# Refining a nanobody against a bacterial HNH domain

A tryptophan near the beginning of the target chain offers a binder a broad aromatic surface, with leucines and charged side chains close by. The target is a bacterial HNH domain-containing protein, possibly just one domain of it, and the binder is a nanobody.

Target sequence: MAWVFLRSDPIDGLDPNEWRRDLCGATIRRSEHGNTESKHGWEIDHVQPVAFGGGDELENLQPLQWENNRAKGNGLLRCAVRS

Starting nanobody: QVQLQESGGGLVQAGGSLRLSCTASGRLSSNAILGWFRQAPGKDREFVAAIVWGDGVTDNAGSVKGRFTISRDNAKNTVYLQMNSLKPEDTAVYYCAALNSESGNRLDVTLYWGQGTQVTVSS

The two are predicted to dock like this:
């Protein structure tokens, strides 16, 4: 979990320690890891899915807004949310 | 290609301080993440602290929060770990790491490791 949130983009005008964008451009908040009741909740994504042999090495982990993560599943990234 | 060289390790009494340095050769993209991991004898390598190269945002492991501070000097291609209030359990080999993309694309990254520097904290 540590380091993974930082693999994201800062947002102009927002505190980059708390607010960033995932690869899809969706706004995520550091404090809302795992919160699927928030549009800013995020989960750890395996860039190469576990089903295809991806592991927990740092280069294979990124943060995704939770709806974007669910849209991806074990497949290709499908960006359900942008903000 | 990035090469990382740590320095600043040594022997220190409990309660003391050390500052580790890690100098990168090669270009770091603004979205690169640099940081420190440590490995004590018989244990797995564990995360210590990280910093985003471009915006300077940091993350620290809970076990070192308030005692260790990561920083960077972009002009010198160097990251630092200031370690205060050292404890015997901080004894480990400290490794510098960099997650970097020459293209800037966060899907196209390589993780680089330094050779490590020994920190020994005596009681």
């Amino acid at each position: 979990m540590a380091w993974v949130f930082l693999r994201s983009d800062p947002i102009d005008g927002l505190d980059p320690n708390e607010w960033r964008r995932d690869l899809c451009g969706a706004t995520i908040r550091r404090s809302e890891h795992g919160n699927t009741e928030s549009k800013h909740g995020w989960e750890i994504d395996h860039v190469q899915p576990v089903a295809f042999g991806g592991g927990d090495e740092l280069e294979n982990l990124q943060p995704l807004q939770w709806e974007n993560n669910r849209a991806k599943g074990n497949g290709l990234l499908r960006c359900a949310v942008r903000s | 290609q990035v090469q990382l060289q740590e320095s600043g390790g040594g022997l220190v009494q409990a309660g003391g301080s050390l500052r580790l340095s890690c100098t990168a050769s090669g270009r770091l993209s603004s979205n690169a993440i640099l940081g420190w991991f440590r490995q004590a004898p018989g244990k797995d390598r564990e995360f210590v602290a990280a910093i985003v190269w471009g915006d300077g945002v940091t993350d620290n492991a809970g076990s070192v929060k308030g005692r260790f501070t990561i920083s960077r000097d972009n002009a010198k291609n160097t990251v630092y770990l200031q370690m205060n209030s050292l404890k015997p359990e901080d004894t480990a080999v400290y490794y510098c790491a960099a997650l970097n993309s020459e293209s800037g694309n966060r899907l196209d990254v390589t993780l680089y490791w330094g050779q490590g520097t020994q920190v020994t904290v005596s009681s």

All structures and binding effects here are computed estimates that would need confirming by experiment. Residues are numbered sequentially along each chain, not by an antibody scheme.

At the start, the target's Trp3 lies in a helix, surrounded by the nanobody's Ile33, Phe37, Phe47, Ala50 and Ala97. CDR2 forms salt bridges with the target's Arg20 and Arg30, while CDR3 reaches its Arg7, Asp9, Leu58 and Glu59. Each step alters the best design so far.

## Step 1: V52I/V57L

The V52I/V57L variant's engagement with the target likely fades, so both CDR2 valines stay. Ile52 rests against the target's Leu6, just as valine does. Leu57 keeps the contacts with the target's Pro16 and Asn17 and extends to Leu6 and Arg20, but the binder's Asp55 loses its salt bridge to Arg20. The added bulk may disturb that charge pair.

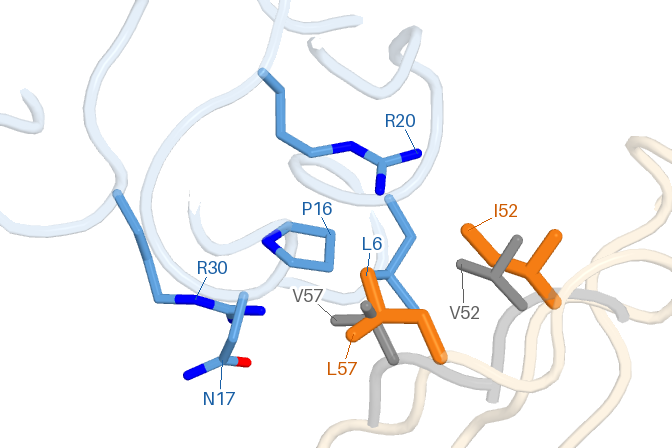
V52I/V57L near the target's Leu6, Pro16, Asn17 and Arg20, with old side chains gray, new ones orange and target residues blue. In every panel, a dashed line is a polar contact in that particular model; some don't hold up in repeat predictions, and the text doesn't count them.

## Step 2: I33D/V57N

The I33D/V57N variant is predicted to bind far less tightly and is set aside. It yields no reliable bound structure, leaving only the old contacts to interpret. Ile33 in CDR1 covers the target's Trp3, Leu6 and Arg7, and Val57 lies on its Pro16 and Asn17. Burying polar groups in these places could cost water interactions that the interface cannot replace.

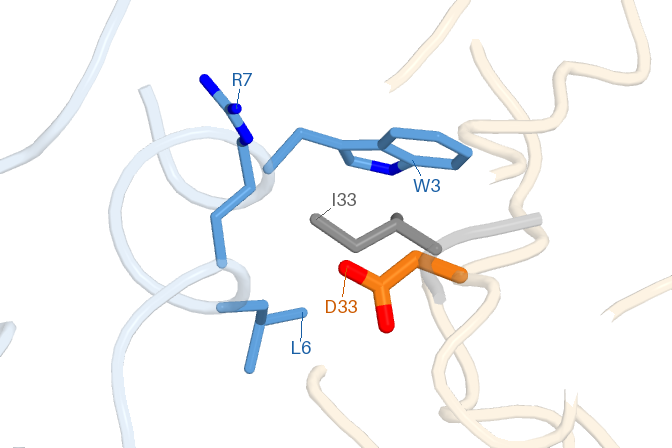
I33D beside the target's Trp3, Leu6 and Arg7.

## Step 3: D59Q/R106K

Placing D59Q/R106K in the starting design shifts predicted binding sharply for the worse, and neither change is kept. The variant cannot be positioned with confidence. Beforehand, Asp59 in CDR2 pairs with the target's Arg30 and hydrogen-bonds to the Trp3 backbone. Arg106 in CDR3 pairs with the target's Asp9 and hydrogen-bonds to Arg7. Glutamine removes one charge, while lysine keeps the other but lacks arginine's flat, branched bonding group. Either could matter.

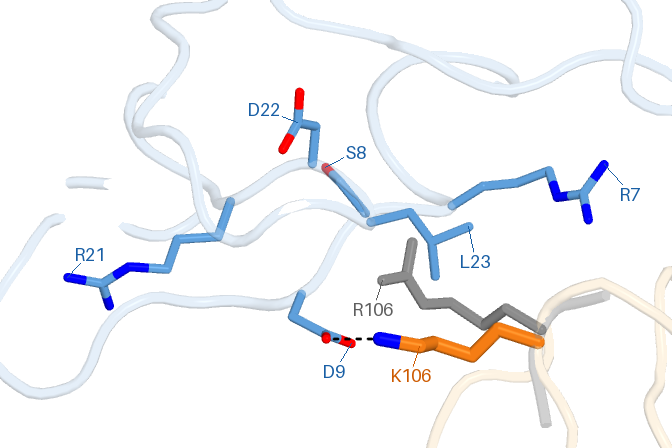
R106K beside the target's Arg7, Ser8, Asp9 and Leu23.

## Step 4: T58Y/D59V

With T58Y/D59V, computed binding improves, making this the best design so far. Both changes lie in CDR2. Tyr58 preserves threonine's hydrogen bond to the target's Arg30, which uses the binder's backbone. Val59 gives up aspartate's salt bridge and hydrogen bond and settles against the target's Ala2, Trp3 and Leu6.

The binder's Phe37 and Ala50 ease away from Trp3, and its Leu99 gains contact with the target's Arg7. A plausible lesson is that nonpolar contact with this helix is worth more than the charge pair, although Tyr58 may share the credit.

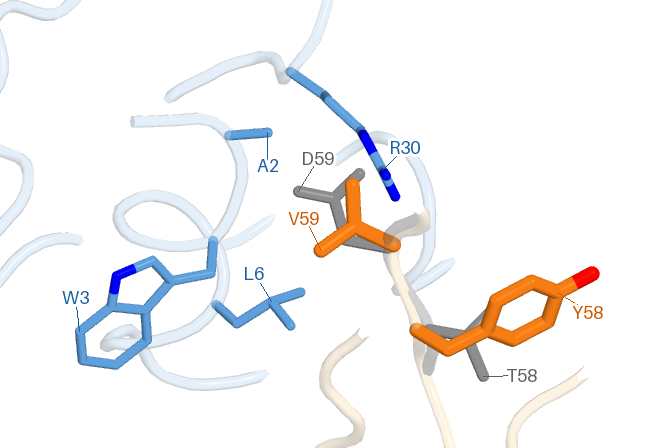
T58Y/D59V with the target's Ala2, Trp3, Leu6 and Arg30.

## Step 5: I33V/L99K

Engagement likely falls steeply for I33V/L99K, and the pair is dropped. No dependable complex emerges. Leu99 in CDR3 had been nestled among the target's Trp3, Arg7 and Glu59. Lysine might pair with the glutamate, but it also brings positive charge toward the arginine, while valine shortens the neighboring nonpolar cover from position 33.

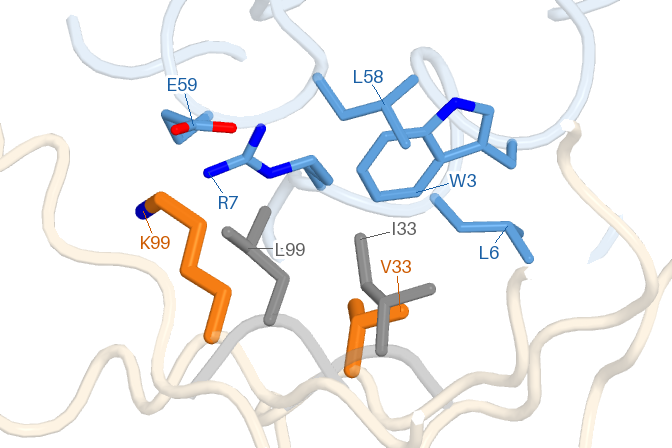
I33V/L99K near the target's Trp3, Leu6, Arg7 and Glu59.

## Step 6: I33V/V52F

The I33V/V52F variant is expected to bind about as tightly as the best design so far, which stays in place. Val33 retains the target's Leu6 but lets go of Trp3 and Arg7. Phe52 spreads from Leu6 to the target's Pro10 and Arg20, perhaps making up the loss. Since I33V is tolerated here, L99K becomes the stronger suspect in step 5.

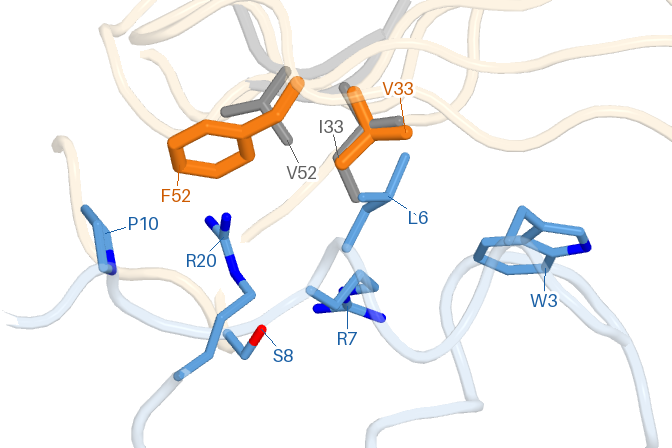
I33V/V52F among the target's Trp3, Leu6, Arg7, Pro10 and Arg20.

## Step 7: I33Y/L111R

Introducing I33Y/L111R moves modelled binding strongly downward, so it is not adopted. Tyr33 leaves the target's Trp3 and hydrogen-bonds to the backbone from Leu6 through Ser8. In CDR3, Arg111 keeps leucine's contacts with the target's Leu58 and Glu59 and adds a salt bridge to the latter. The binder's Tyr58 loses its bond to the target's Arg30, but the contacts do not explain so large a decline. New polar bonds need not mean a better design.

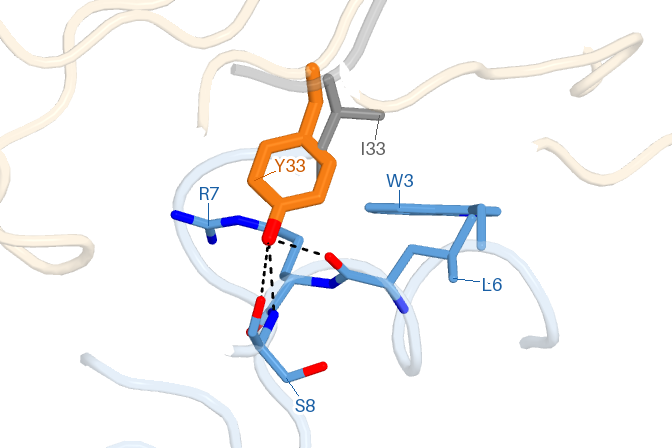
I33Y beside the target's Trp3, Leu6, Arg7 and Ser8.

## Step 8: I33S/R106D

For I33S/R106D, predicted binding worsens greatly, and both changes are discarded. There is no trustworthy bound arrangement to inspect. Serine removes most of Ile33's nonpolar surface, and aspartate puts a negative charge where Arg106 had paired with the target's Asp9 and rested on Leu23. Repulsion and lost packing are both reasonable explanations.

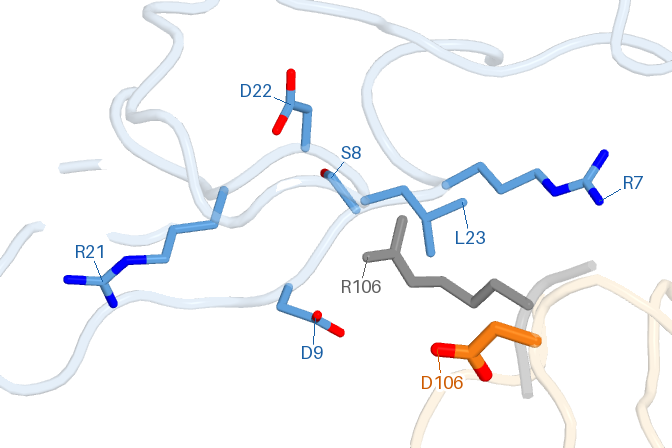
R106D, laid onto the earlier design's pose, near the target's Arg7, Ser8, Asp9 and Leu23.

## Step 9: G104R/L111A

The G104R/L111A variant's engagement likely intensifies, and both CDR3 changes carry forward. Position 104 makes no lasting target contact as either glycine or arginine. Ala111 still touches the target's Leu58 and Glu59, and its backbone now hydrogen-bonds to Glu59. The binder's Leu99 also reaches Leu58, while Arg106 loosens its hold on the target's Arg7.

A smaller side chain may let the loop's backbone approach the helix more closely. An indirect contribution from Arg104 remains possible.

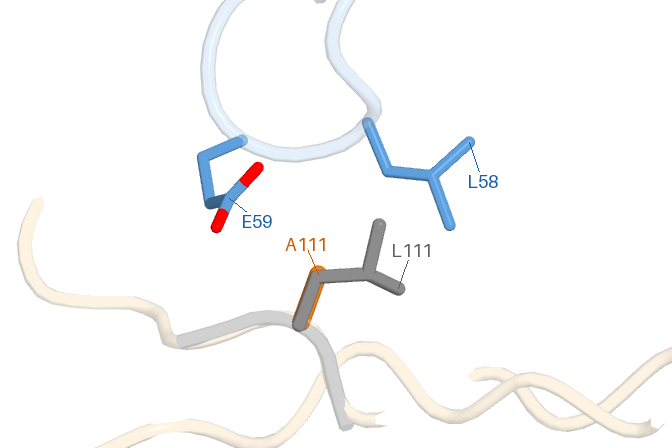
L111A against the target's Leu58 and Glu59.

## Step 10: A50Y/V57A

The A50Y/V57A variant is computed to bind much more weakly and is left behind. Its placement on the target is too uncertain to read. Ala50 in CDR2 only grazes the target's Trp3 and Leu6, yet light contact does not guarantee room for a tyrosine ring. Alanine at 57 also trims a side chain that touches the target's Leu6, Pro16 and Asn17.

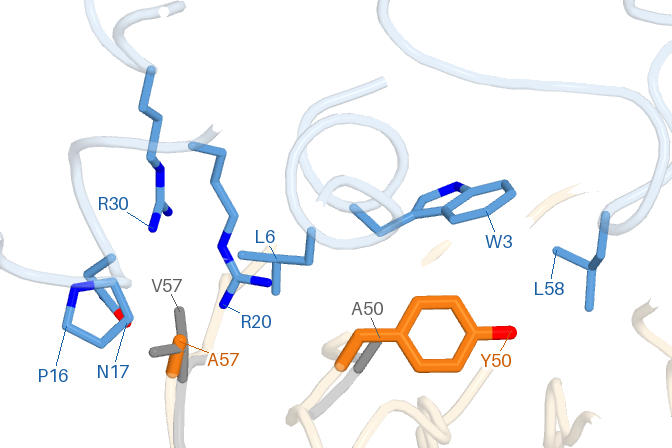
A50Y/V57A near the target's Trp3, Leu6, Pro16 and Asn17.

## Step 11: I51M/V109F

Adding I51M/V109F shifts expected binding unfavorably, so the design stays as it is. Position 51 in CDR2 merely brushes the target's Leu6 with either side chain. In CDR3, Val109 touches the target's Arg7 and Glu59, whereas Phe109 keeps only Arg7. The binder's Val59 also loses contact with the target's Arg30. The ring may fit poorly where a compact branch meets both neighbors.

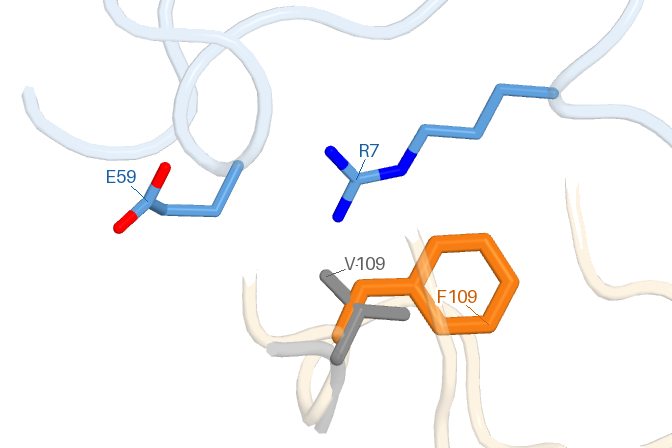
V109F with the target's Arg7 and Glu59.

## Step 12: I33Q/V57A

With I33Q/V57A, modelled binding worsens, and the pair is not retained. Gln33 keeps the target's Leu6 and trades Arg7 for Trp3. Ala57 releases Leu6 but stays on the target's Pro16 and Asn17, and the backbone of the binder's Tyr58 gains a bond to Asn17. Elsewhere, the binder's Val59 slips off Trp3 and its Ala111 off the target's Leu58. A polar amide may sit poorly against the nonpolar helix face.

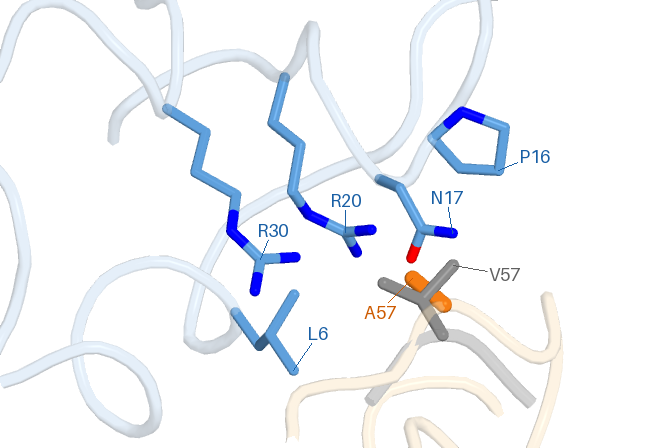
V57A near the target's Leu6, Pro16, Asn17 and Arg20.

## Step 13: V57A/V59I

Engagement likely strengthens for V57A/V59I, which becomes the best design so far. Ala57 again gives up the target's Leu6, and the binder's Tyr58 again bonds to Asn17, now also leaning against it. Ile59 keeps the target's Leu6 and Arg30 and exchanges Trp3 for Ala2 and Phe5. The binder's Asp55 gains the target's Pro10, while Arg106 loses its backbone bond to Arg7.

Alanine may let CDR2 settle closer while isoleucine extends along the helix. V57A has now appeared in both gains and losses, which shows why a change must be judged with its partner.

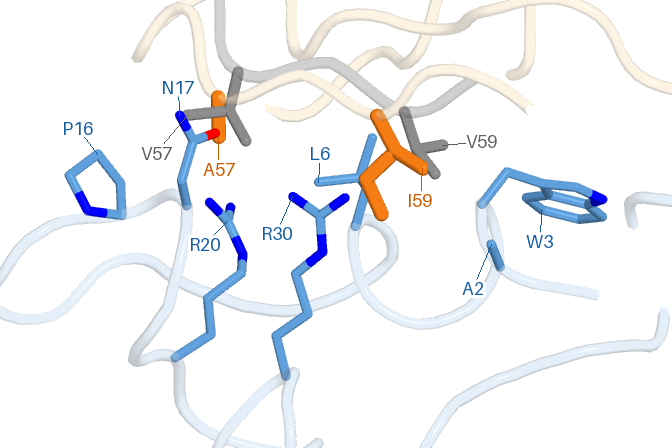
V57A/V59I among the target's Ala2, Trp3, Leu6, Pro16, Asn17 and Arg30.

## Step 14: D55Y/V109A

The D55Y/V109A variant is predicted to bind less tightly and is not carried forward. In CDR2, Tyr55 replaces the salt bridge to the target's Arg20 with a hydrogen bond, keeping Pro10 but losing Pro16. Ala109 scarcely reaches the target's Arg7 and Glu59. The binder's Arg106 recovers its bonds to Arg7, but Tyr58 loses its bond to the target's Arg30. The missing charge pair and thinner packing could both contribute.

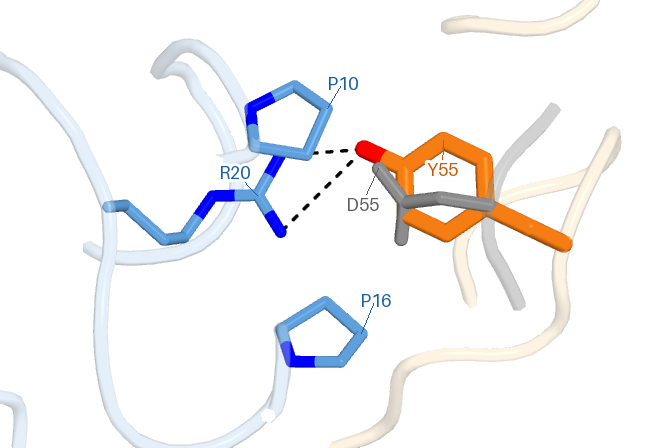
D55Y beside the target's Pro10, Pro16 and Arg20.

## Step 15: I33P/L99Y

Placed in the best design so far, I33P/L99Y lowers computed binding severely and is rejected. Pro33 touches the target's Trp3 but abandons Leu6 and Arg7. Tyr99 hydrogen-bonds to the target's Trp3 and the Leu58 backbone, while losing Glu59. Proline may distort CDR1, and the new bonds seemingly cannot offset the lost fit.

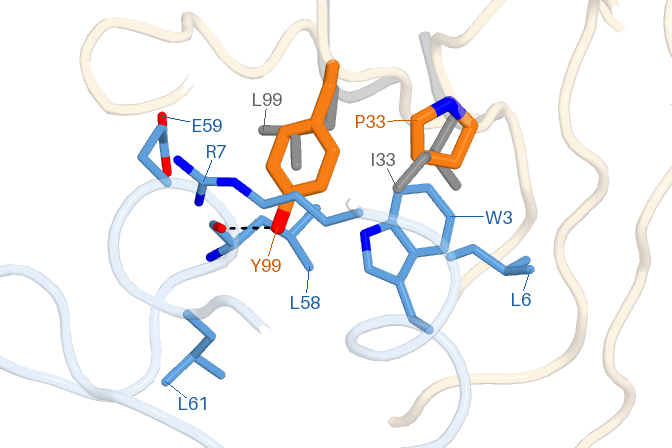
I33P/L99Y among the target's Trp3, Leu6, Arg7, Leu58 and Glu59.

## Step 16: Y58F/L99Y

For Y58F/L99Y, expected binding worsens, so neither change is kept. Phe58 reproduces tyrosine's contacts with the target's Asn17 and Arg30. Tyr99 touches the target's Leu58 and Glu59 but loses Arg7. The binder's Phe37 and Ala111 both leave Leu58, and Ala111 loses its bond to Glu59. This points toward the larger ring at 99 displacing its neighbors, though the missing hydroxyl at 58 cannot be cleared.

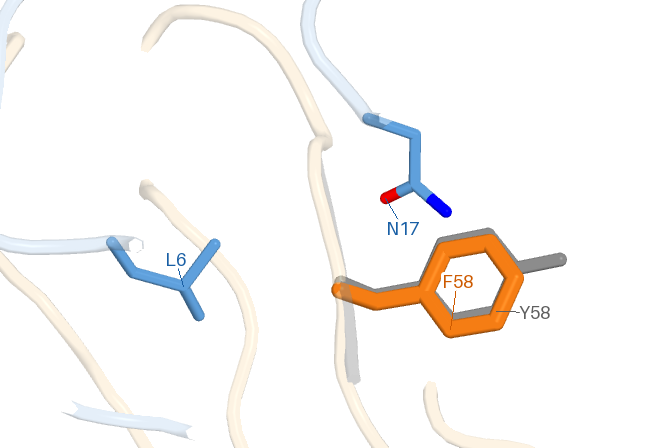
Y58F near the target's Leu6 and Asn17.

## The resulting design

The best design overall comes from step 13 and carries V57A/T58Y/D59I/G104R/L111A. It is predicted to bind far better than the starting nanobody, with a confidently modelled interface.

Final sequence: QVQLQESGGGLVQAGGSLRLSCTASGRLSSNAILGWFRQAPGKDREFVAAIVWGDGAYINAGSVKGRFTISRDNAKNTVYLQMNSLKPEDTAVYYCAALNSESRNRLDVTAYWGQGTQVTVSS

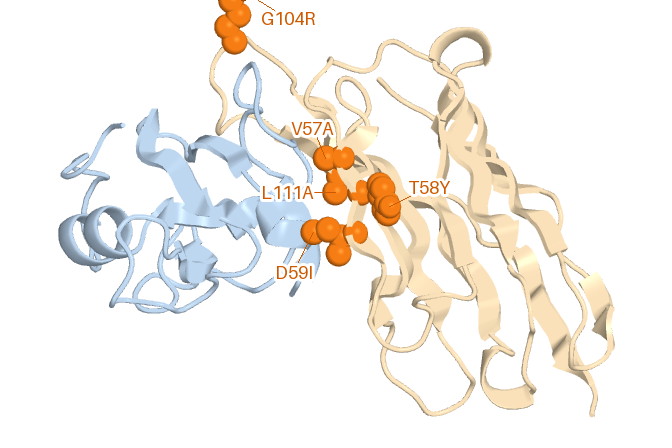
The final complex, with the target pale blue, the binder pale orange and side chains that differ from the start shown as orange spheres.

## What this target wants from a binder

Because the changes come in pairs, preferences at single positions are inferences. The predictions favor nonpolar cover for the target's first helix: the binder's Phe47 on Trp3, Ile33 and Val52 on Leu6, and a branched aliphatic residue at 59. Beside these, they favor a small Ala57 paired with Ile59, and Tyr58 with its backbone bonded to the target's Asn17 and Arg30.

At the target's Leu58 and Glu59, they favor modest nonpolar side chains from the binder: Leu99, Val109 and Ala111, supported by the framework's Phe37 and Trp113 on Leu58. They also favor keeping the salt bridges from the binder's Asp55 to the target's Arg20 and from its Arg106 to the target's Asp9.

The predictions disfavor variants with polar residues or proline at binder position 33, rings at 50, 99 or 109, lysine at 99, or any tested replacement of Asp55 or Arg106. On this surface, close packing appears to be a better guide than adding polar bonds.